# Side-chain changes at the interface between a minibinder and NarL

The target is the transcriptional regulator NarL from Enterobacterales.

Target sequence: MGIQGVKLAEELDPDLILLDLNMPGMNGFETLDQLRLRSLSGRIVVFSVSNYSDDLITALKRGADGYLLKDMEPEELLAALKQAAAGKMVVSPTLTPILAQSLREDRSEGERDIDQLTPRERDILKLIAQGLSNKMIARKLDITESTVKVHVKHLLKKMKLKSRVEVAVWVHQQRVD

Starting minibinder sequence: MSEDEAWYLLLQLLAASSSSGDSEESEERFERLTEQFEEFLEESPEFEKVIVARLNGNPLLFIQVP

This is the structural model for those sequences.
């Protein structure tokens, strides 16, 4: 299921991928890296027993859109998963500055220019930063979800951003008008 | 099925997938459970498609919502 799993993810381009890190978690970070080498437009939420802040920060830097603890109270966990499926950001405000600093220190920082994007890609970038799912963006712009997914994959590649969370953090820092 | 019940079953499926590689019997039960849950969850109004996969031994759920 190894390489087959990555190809299936790319073909399906799902709204949400839930990745169980399966403690001690080392294969999970490699799996996240492999997923992020593919052309994906949805979100990846990591599911772990680890409450160490370094693991959370590492997951976000490697392109996770969220990090959930398996030992959360069931009602809290269900609420968080439903928010993730609805397109909402699942990153704590205290972690946003850390991810923002990581983006500023990134080797790609000087290469990120919003002028590389088409007008439609800029519209979609801003809507991703507002937390809208591909389906919500499609409705708002009156285009197909498939078209939105293509634009999302292109803008992520052009901007050298790994995840929808990185888009949101980067846009907030740039005050894109 | 309620929205909460559908999501809770998804969590149970993920948990079962984490343990499936321990034996041949465990893997067979996991595959049967996976097929049953995938059919059930795809009929749920909360999900359009749910696929269980593995990459590098890590279980993954691919979820498409309506």
């Amino acid at each position: 299921m190894g390489i087959q799993g990555v190809k299936l993810a790319e073909e399906l381009d799902p709204d949400l991928i839930l990745l169980d890190l399966n403690m001690p978690g080392m294969n999970g970070f490699e799996t996240l890296d492999q997923l992020r080498l593919r052309s994906l437009s949805g979100r990846i939420v990591v599911f772990s027993v680890s409450n160490y802040s370094d693991d959370l920060i590492t997951a976000l830097k490697r392109g996770a859109d969220g990090y959930l603890l398996k030992d959360m109270e069931p009602e809290e966990l269900l609420a968080a998963l439903k928010q993730a499926a609805a397109g909402k950001m699942v990153v704590s405000p205290t972690l946003t500055p850390i991810l923002a600093q990581s983006l500023r220190e990134d080797r790609s920082e000087g290469e990120r220019d919003i002028d590389q994007l088409t007008p439609r890609e800029r519209d979609i970038l801003k809507l991703i930063a507002q937390g809208l799912s591909n389906k919500m963006i499609a409705r708002k712009l009156d285009i197909t979800e498939s078209t939105v997914k293509v634009h999302v994959k292109h803008l992520l590649k052009k901007m050298k951003l790994k995840s929808r969370v990185e888009v949101a953090v980067w846009v907030h820092q740039q005050r894109v008008d | 099925m309620s929205e909460d019940e559908a999501w809770y079953l998804l969590l149970q499926l993920l948990a079962a997938s984490s343990s499936s590689g321990d034996s041949e019997e465990s893997e067979e039960r996991f595959e049967r459970l996976t097929e049953q849950f995938e059919e059930f969850l795809e009929e749920s109004p909360e999900f359009e498609k749910v696929i269980v996969a593995r990459l590098n031994g890590n279980p993954l759920l691919f979820i498409q919502v309506p």

Every complex described here is a computed model, so the binding outcomes are predictions and not measurements.

## The second strand and its neighbours

Round 1 makes V65F near the binder's C terminus, and predicted affinity is higher. V65, in the second strand, rests against target D15 and forms backbone hydrogen bonds to target D15 and K135. Phenylalanine keeps these and also reaches target L16 and A85, probably covering nonpolar surface beyond the reach of valine. This variant becomes the parent sequence.

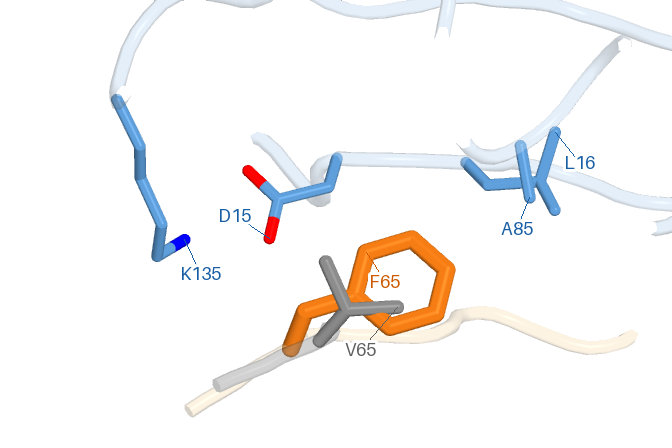
V65F beside target D15, L16, A85 and K135, with the old side chain in gray, the new one in orange and target residues in blue. Throughout, dashed lines are the polar contacts of just the one model drawn; the text follows the consensus of the predictions, so the two can differ.

In round 2, N58Q at the start of the same strand leaves predicted affinity about the same. The longer amide still touches target L19 and bonds to the backbone of target D20, but loses hydrogen bonds to target L21 and T31. Elsewhere, binder E3 gains a salt bridge to target K82. The change is not kept.

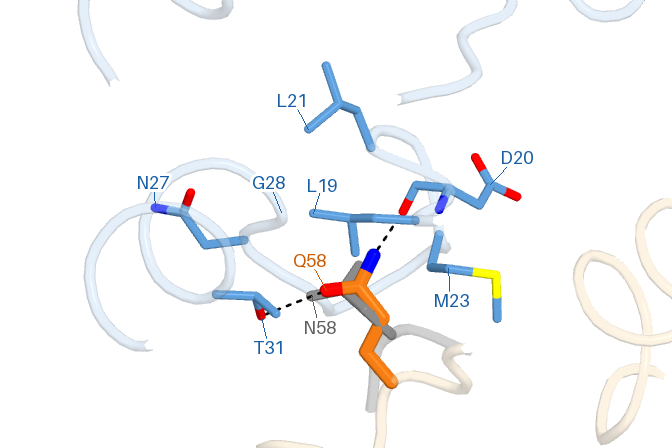
N58Q with target L19, D20, L21 and T31.

Round 3 combines P59M and I63H, and predicted affinity is far lower. In the parent sequence, P59 pairs its backbone with target D20, while I63 pairs with target D15 and L16 and lies against target L16 and L18. The variant cannot be placed reliably on NarL. Losing proline's rigidity or putting a polar ring against leucines could be responsible, and both changes are discarded.

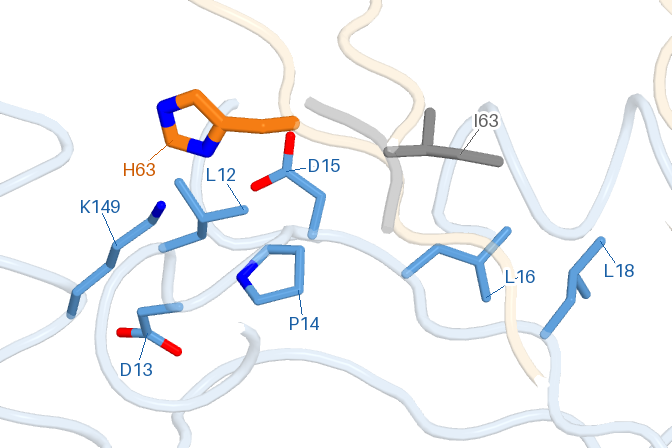
I63H with target D15, L16 and L18.

Round 4 introduces A15Y, N58Q and P66A, which together are predicted to be helpful. In the binder's first helix, A15 has no consistent partner, whereas tyrosine reaches target F47 and L77. Binder Q58 adds contact with target M26 and this time retains the bond to target T31, while position 66 only grazes the target before and after. Since N58Q alone is neutral, the tyrosine is a plausible source of the gain, though it is not tested separately. All three changes enter the parent sequence.

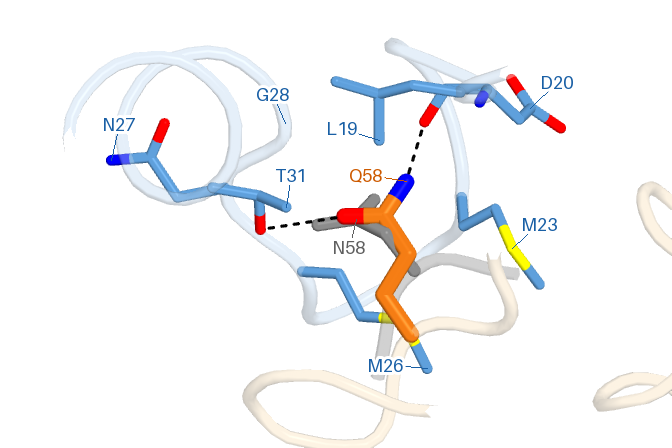
N58Q with target L19, D20, M26 and T31.

With L60R, F62H and I63V in round 5, predicted affinity falls sharply. The parent sequence sets L60 against target L19 and T31, F62 among target L8, A9, L12, P14 and I17, and I63 against target L16 and L18. No dependable model of the new complex emerges. Charged and polar groups probably suit this largely hydrophobic surface poorly, but the three effects cannot be separated, and none of the changes is retained.

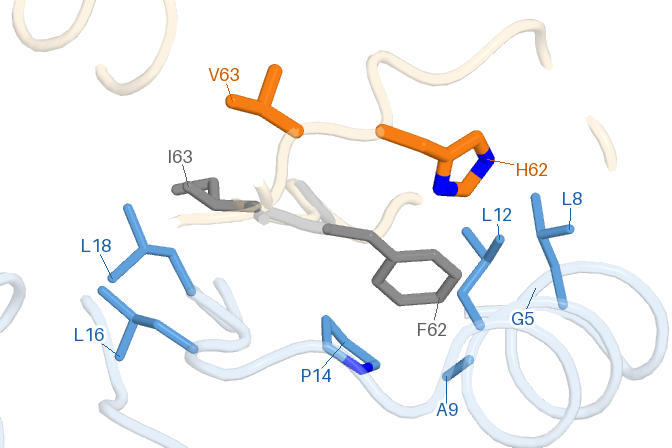
F62H and I63V with target L8, A9, L12, P14, L16 and L18.

Round 6, comprising Y15E, N56H and F62L, is predicted to be harmful. Glutamate gives up the tyrosine's contacts with target F47 and L77, and histidine in the binder's loop loses the hydrogen bond from N56 to target Q34. Leucine touches the same target residues as F62, although it may fill the space less completely. Any of these could contribute, and the parent sequence stands.

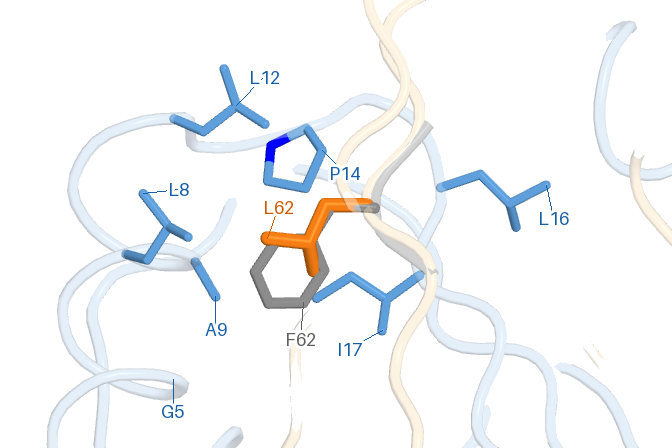
F62L with target L8, A9, L12, P14 and I17.

Round 7 tests Q58A, F62Y and Q64F, and predicted affinity is lower. Alanine loses the glutamine's packing and its hydrogen bonds to target D20 and T31. Binder Y62 gains a bond to the backbone of target G5 but loses contact with target L12, while F64 trades a bond to target K149 for packing against target L12 and P14. The lost polar interactions may outweigh the additions, and the variant is set aside.

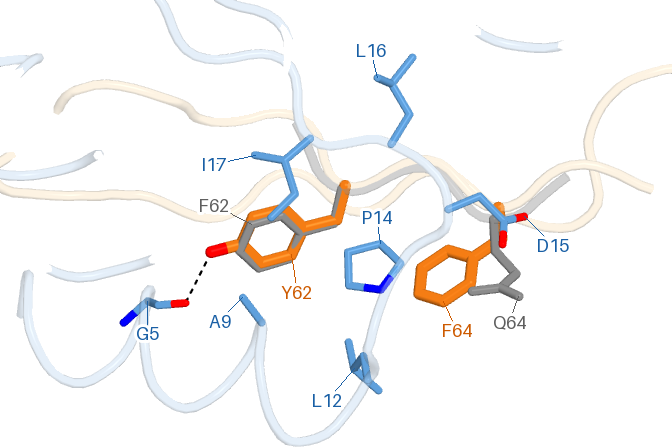
F62Y and Q64F with target G5, A9, L12, P14 and I17.

## The first helix and the strands together

The changes of round 8, L11F, R54Q and L61F, are predicted to be very harmful. Binder L11 sits against target P74 and L77, but phenylalanine leaves that patch and only brushes target K70. Binder S18 also loses its hydrogen bond to target D20. Position 54 remains peripheral, and F61 preserves the pairing and packing with target L18. This suggests, without isolating the cause, that a bulky ring at position 11 displaces the helix. Nothing is carried forward.

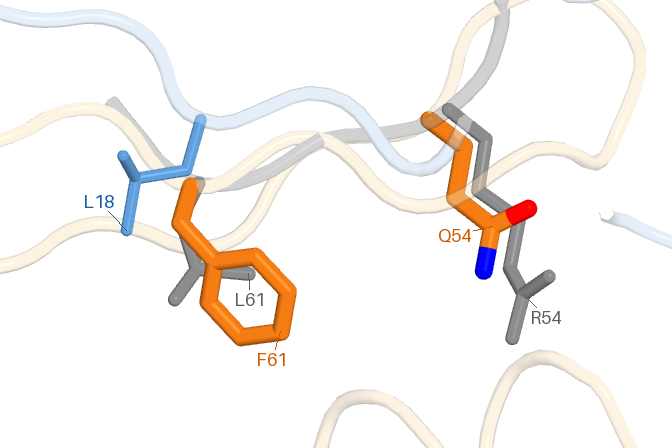
L61F and R54Q, shown with target L18.

In round 9, S18A and L61I are predicted to be harmless but bring no gain. Alanine replaces the serine's hydrogen bond to target D20 with packing against target F47 and K70, which may compensate. Binder I61 keeps its backbone pairing with target L18 while losing side-chain contact there. The parent sequence is unchanged.

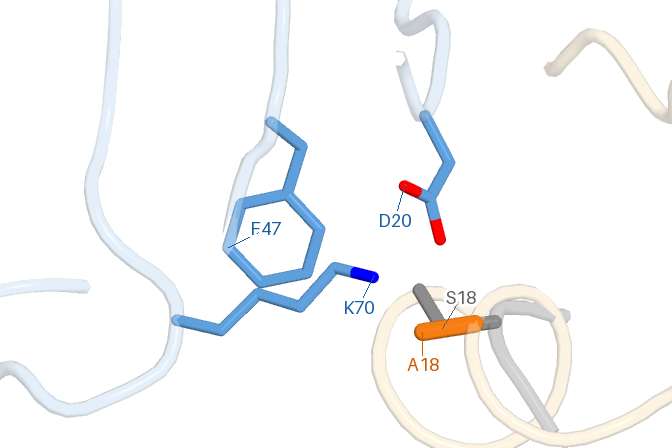
S18A with target D20, F47 and K70.

Round 10 makes L55A in the first strand, with little effect on predicted affinity. Leucine lies against target V6, T31 and L35, whereas alanine scarcely reaches the surface. New hydrogen bonds from binder N56 to target T31 and from binder S18 to target K70 may offset the loss, or the leucine may simply contribute little. L55 stays.

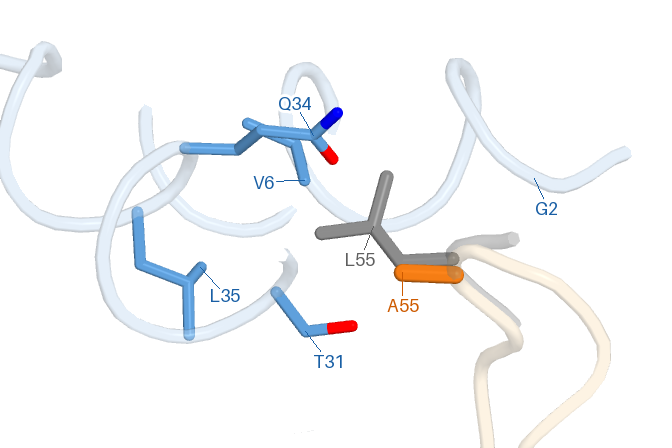
L55A with target V6, T31 and L35.

Round 11 brings together Y15A, Q64H and F65V, and predicted affinity is much lower. The two reversions remove aromatic packing against target F47 and L77 at one site, and against target D15, L16 and A85 at the other. Binder H64 exchanges the bond to target K149 for one to the backbone of target L12, and touches target P14. The result agrees with rounds 1 and 4 in suggesting that the rings matter, though histidine may share responsibility. The variant is dropped.

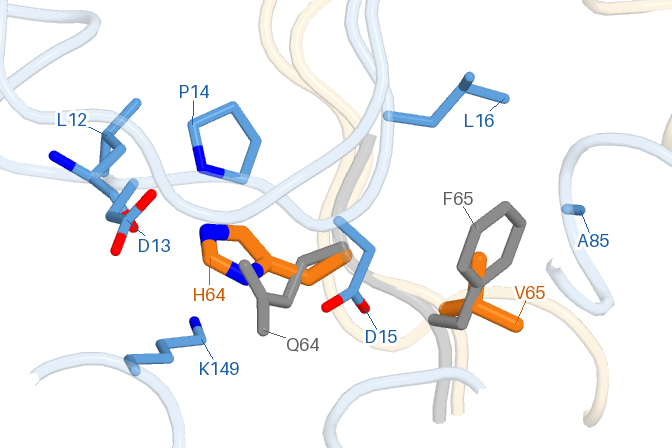
Q64H and F65V with target L12, P14, D15, L16, A85 and K149.

L11V, in round 12, leaves predicted affinity essentially level. The smaller side chain loses target P74 and L77 but meets target F47 instead. This helix position therefore seems to tolerate a shorter aliphatic residue that still finds a nonpolar partner. The parent sequence keeps leucine.

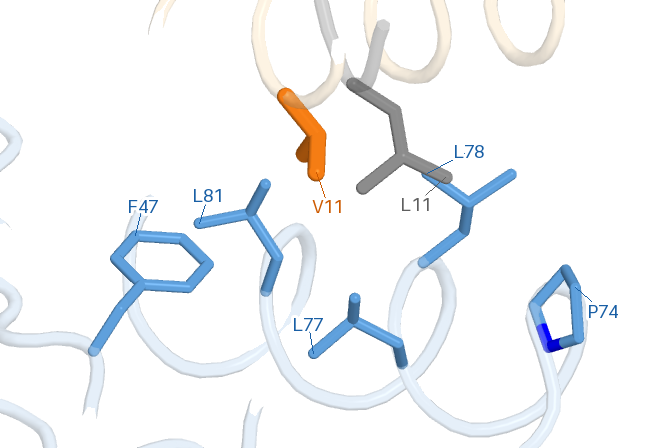
L11V with target F47, P74 and L77.

Round 13 pairs Q64K with F65Y and is predicted to be neutral. Lysine gives up the hydrogen bond to target K149 and puts a like charge near it, but gains contact with target L12. Tyrosine stays against target D15 and L16, touches target S133 and bonds to the backbone of target A85. Gains and losses may cancel, or both may be small. Neither change is adopted.

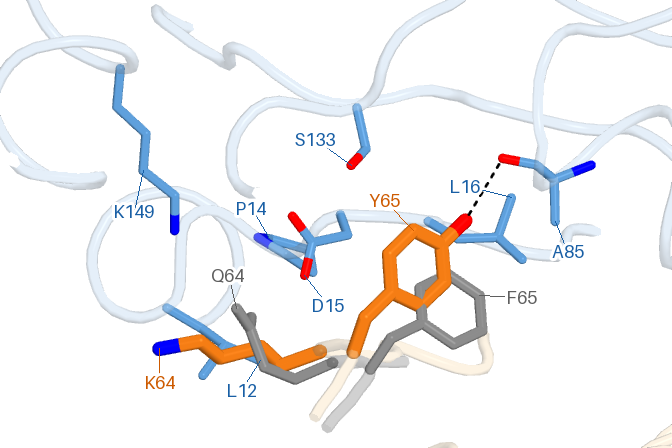
F65Y and Q64K with target L12, D15, L16, A85, S133 and K149.

Round 14 places I51E in the first strand, and predicted affinity hardly moves. Glutamate touches target L12 just as isoleucine does, perhaps through its methylene groups while the charge faces solvent. The change is not carried forward.

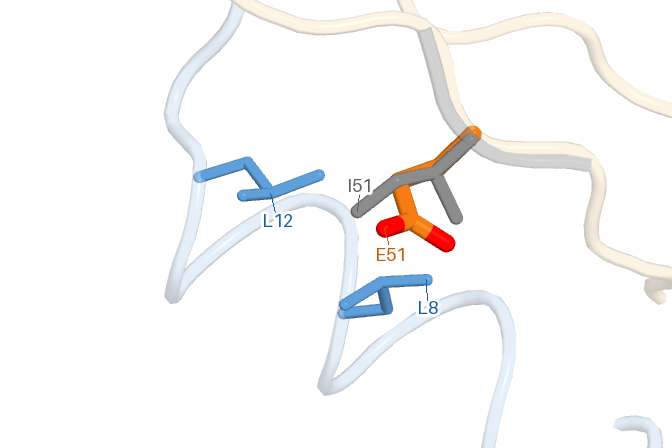
I51E with target L8 and L12.

In round 15, L11M is predicted to be harmless, without improving on the parent sequence. Methionine keeps the contacts with target P74 and L77 and adds target L78. As with valine, a nonaromatic hydrophobic side chain appears to fit, but the extra contact brings no clear benefit, and leucine remains.

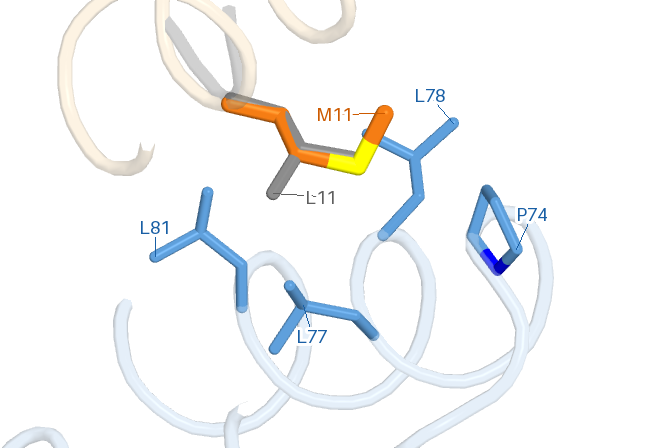
L11M with target P74, L77, L78 and L81.

Round 16 combines L61I and I63V in the second strand, and predicted affinity is higher. Both positions keep their backbone pairing, I61 with target L18 and V63 with target D15 and L16. The shorter V63 no longer touches target L18, which binder L10 now contacts. Beta-branched residues favor an extended backbone and may steady the strand, but the contacts alone do not explain the gain. Both changes are kept, and their success suggests that I63V is not the main problem in round 5.

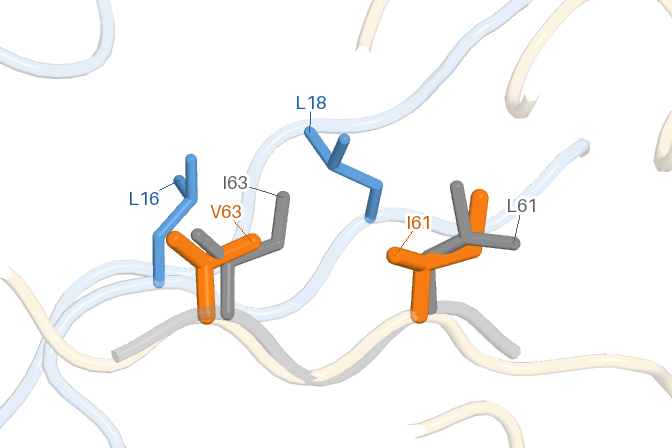
I63V and L61I with target L16 and L18.

## The interface as a whole

The design from round 16 is the best overall, with predicted affinity far higher than at the start. It carries A15Y, N58Q, L61I, I63V, V65F and P66A.

Final sequence: MSEDEAWYLLLQLLYASSSSGDSEESEERFERLTEQFEEFLEESPEFEKVIVARLNGQPLIFVQFA

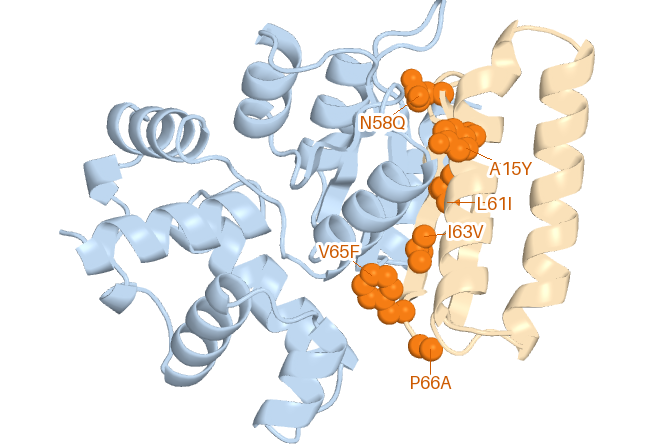
The whole final complex, with the target in pale blue, the binder in pale orange and side chains that differ from the start as orange spheres.

The predictions favor a binder whose second strand pairs its backbone with target D15, L16 and L18 and presents hydrophobic side chains along that stretch. The preferred set is leucine at binder position 60, isoleucine and valine together at 61 and 63, and phenylalanine at 62, among target L8, A9, L12, P14 and I17. An aromatic ring at 65, reaching target L16 and A85, has the most direct support, because V65F helps on its own. At 58, either asparagine or glutamine can bond to the backbone of target D20.

On the binder's first helix, the models favor tyrosine at 15 against target F47 and L77, with leucine, valine or methionine at 11. Binder W7 and the salt bridge from D4 to target K82 appear in both the starting and final interfaces but are never varied, while positions 18, 51 and 55 tolerate the substitutions tried.

The predictions argue against removing the rings at 15 and 65, placing charged or polar side chains in the strand's hydrophobic middle, putting phenylalanine at 11, or stripping the hydrogen-bonding side chains from 58 and 64 together. These cautions come largely from combined changes, so each residue's share remains an inference.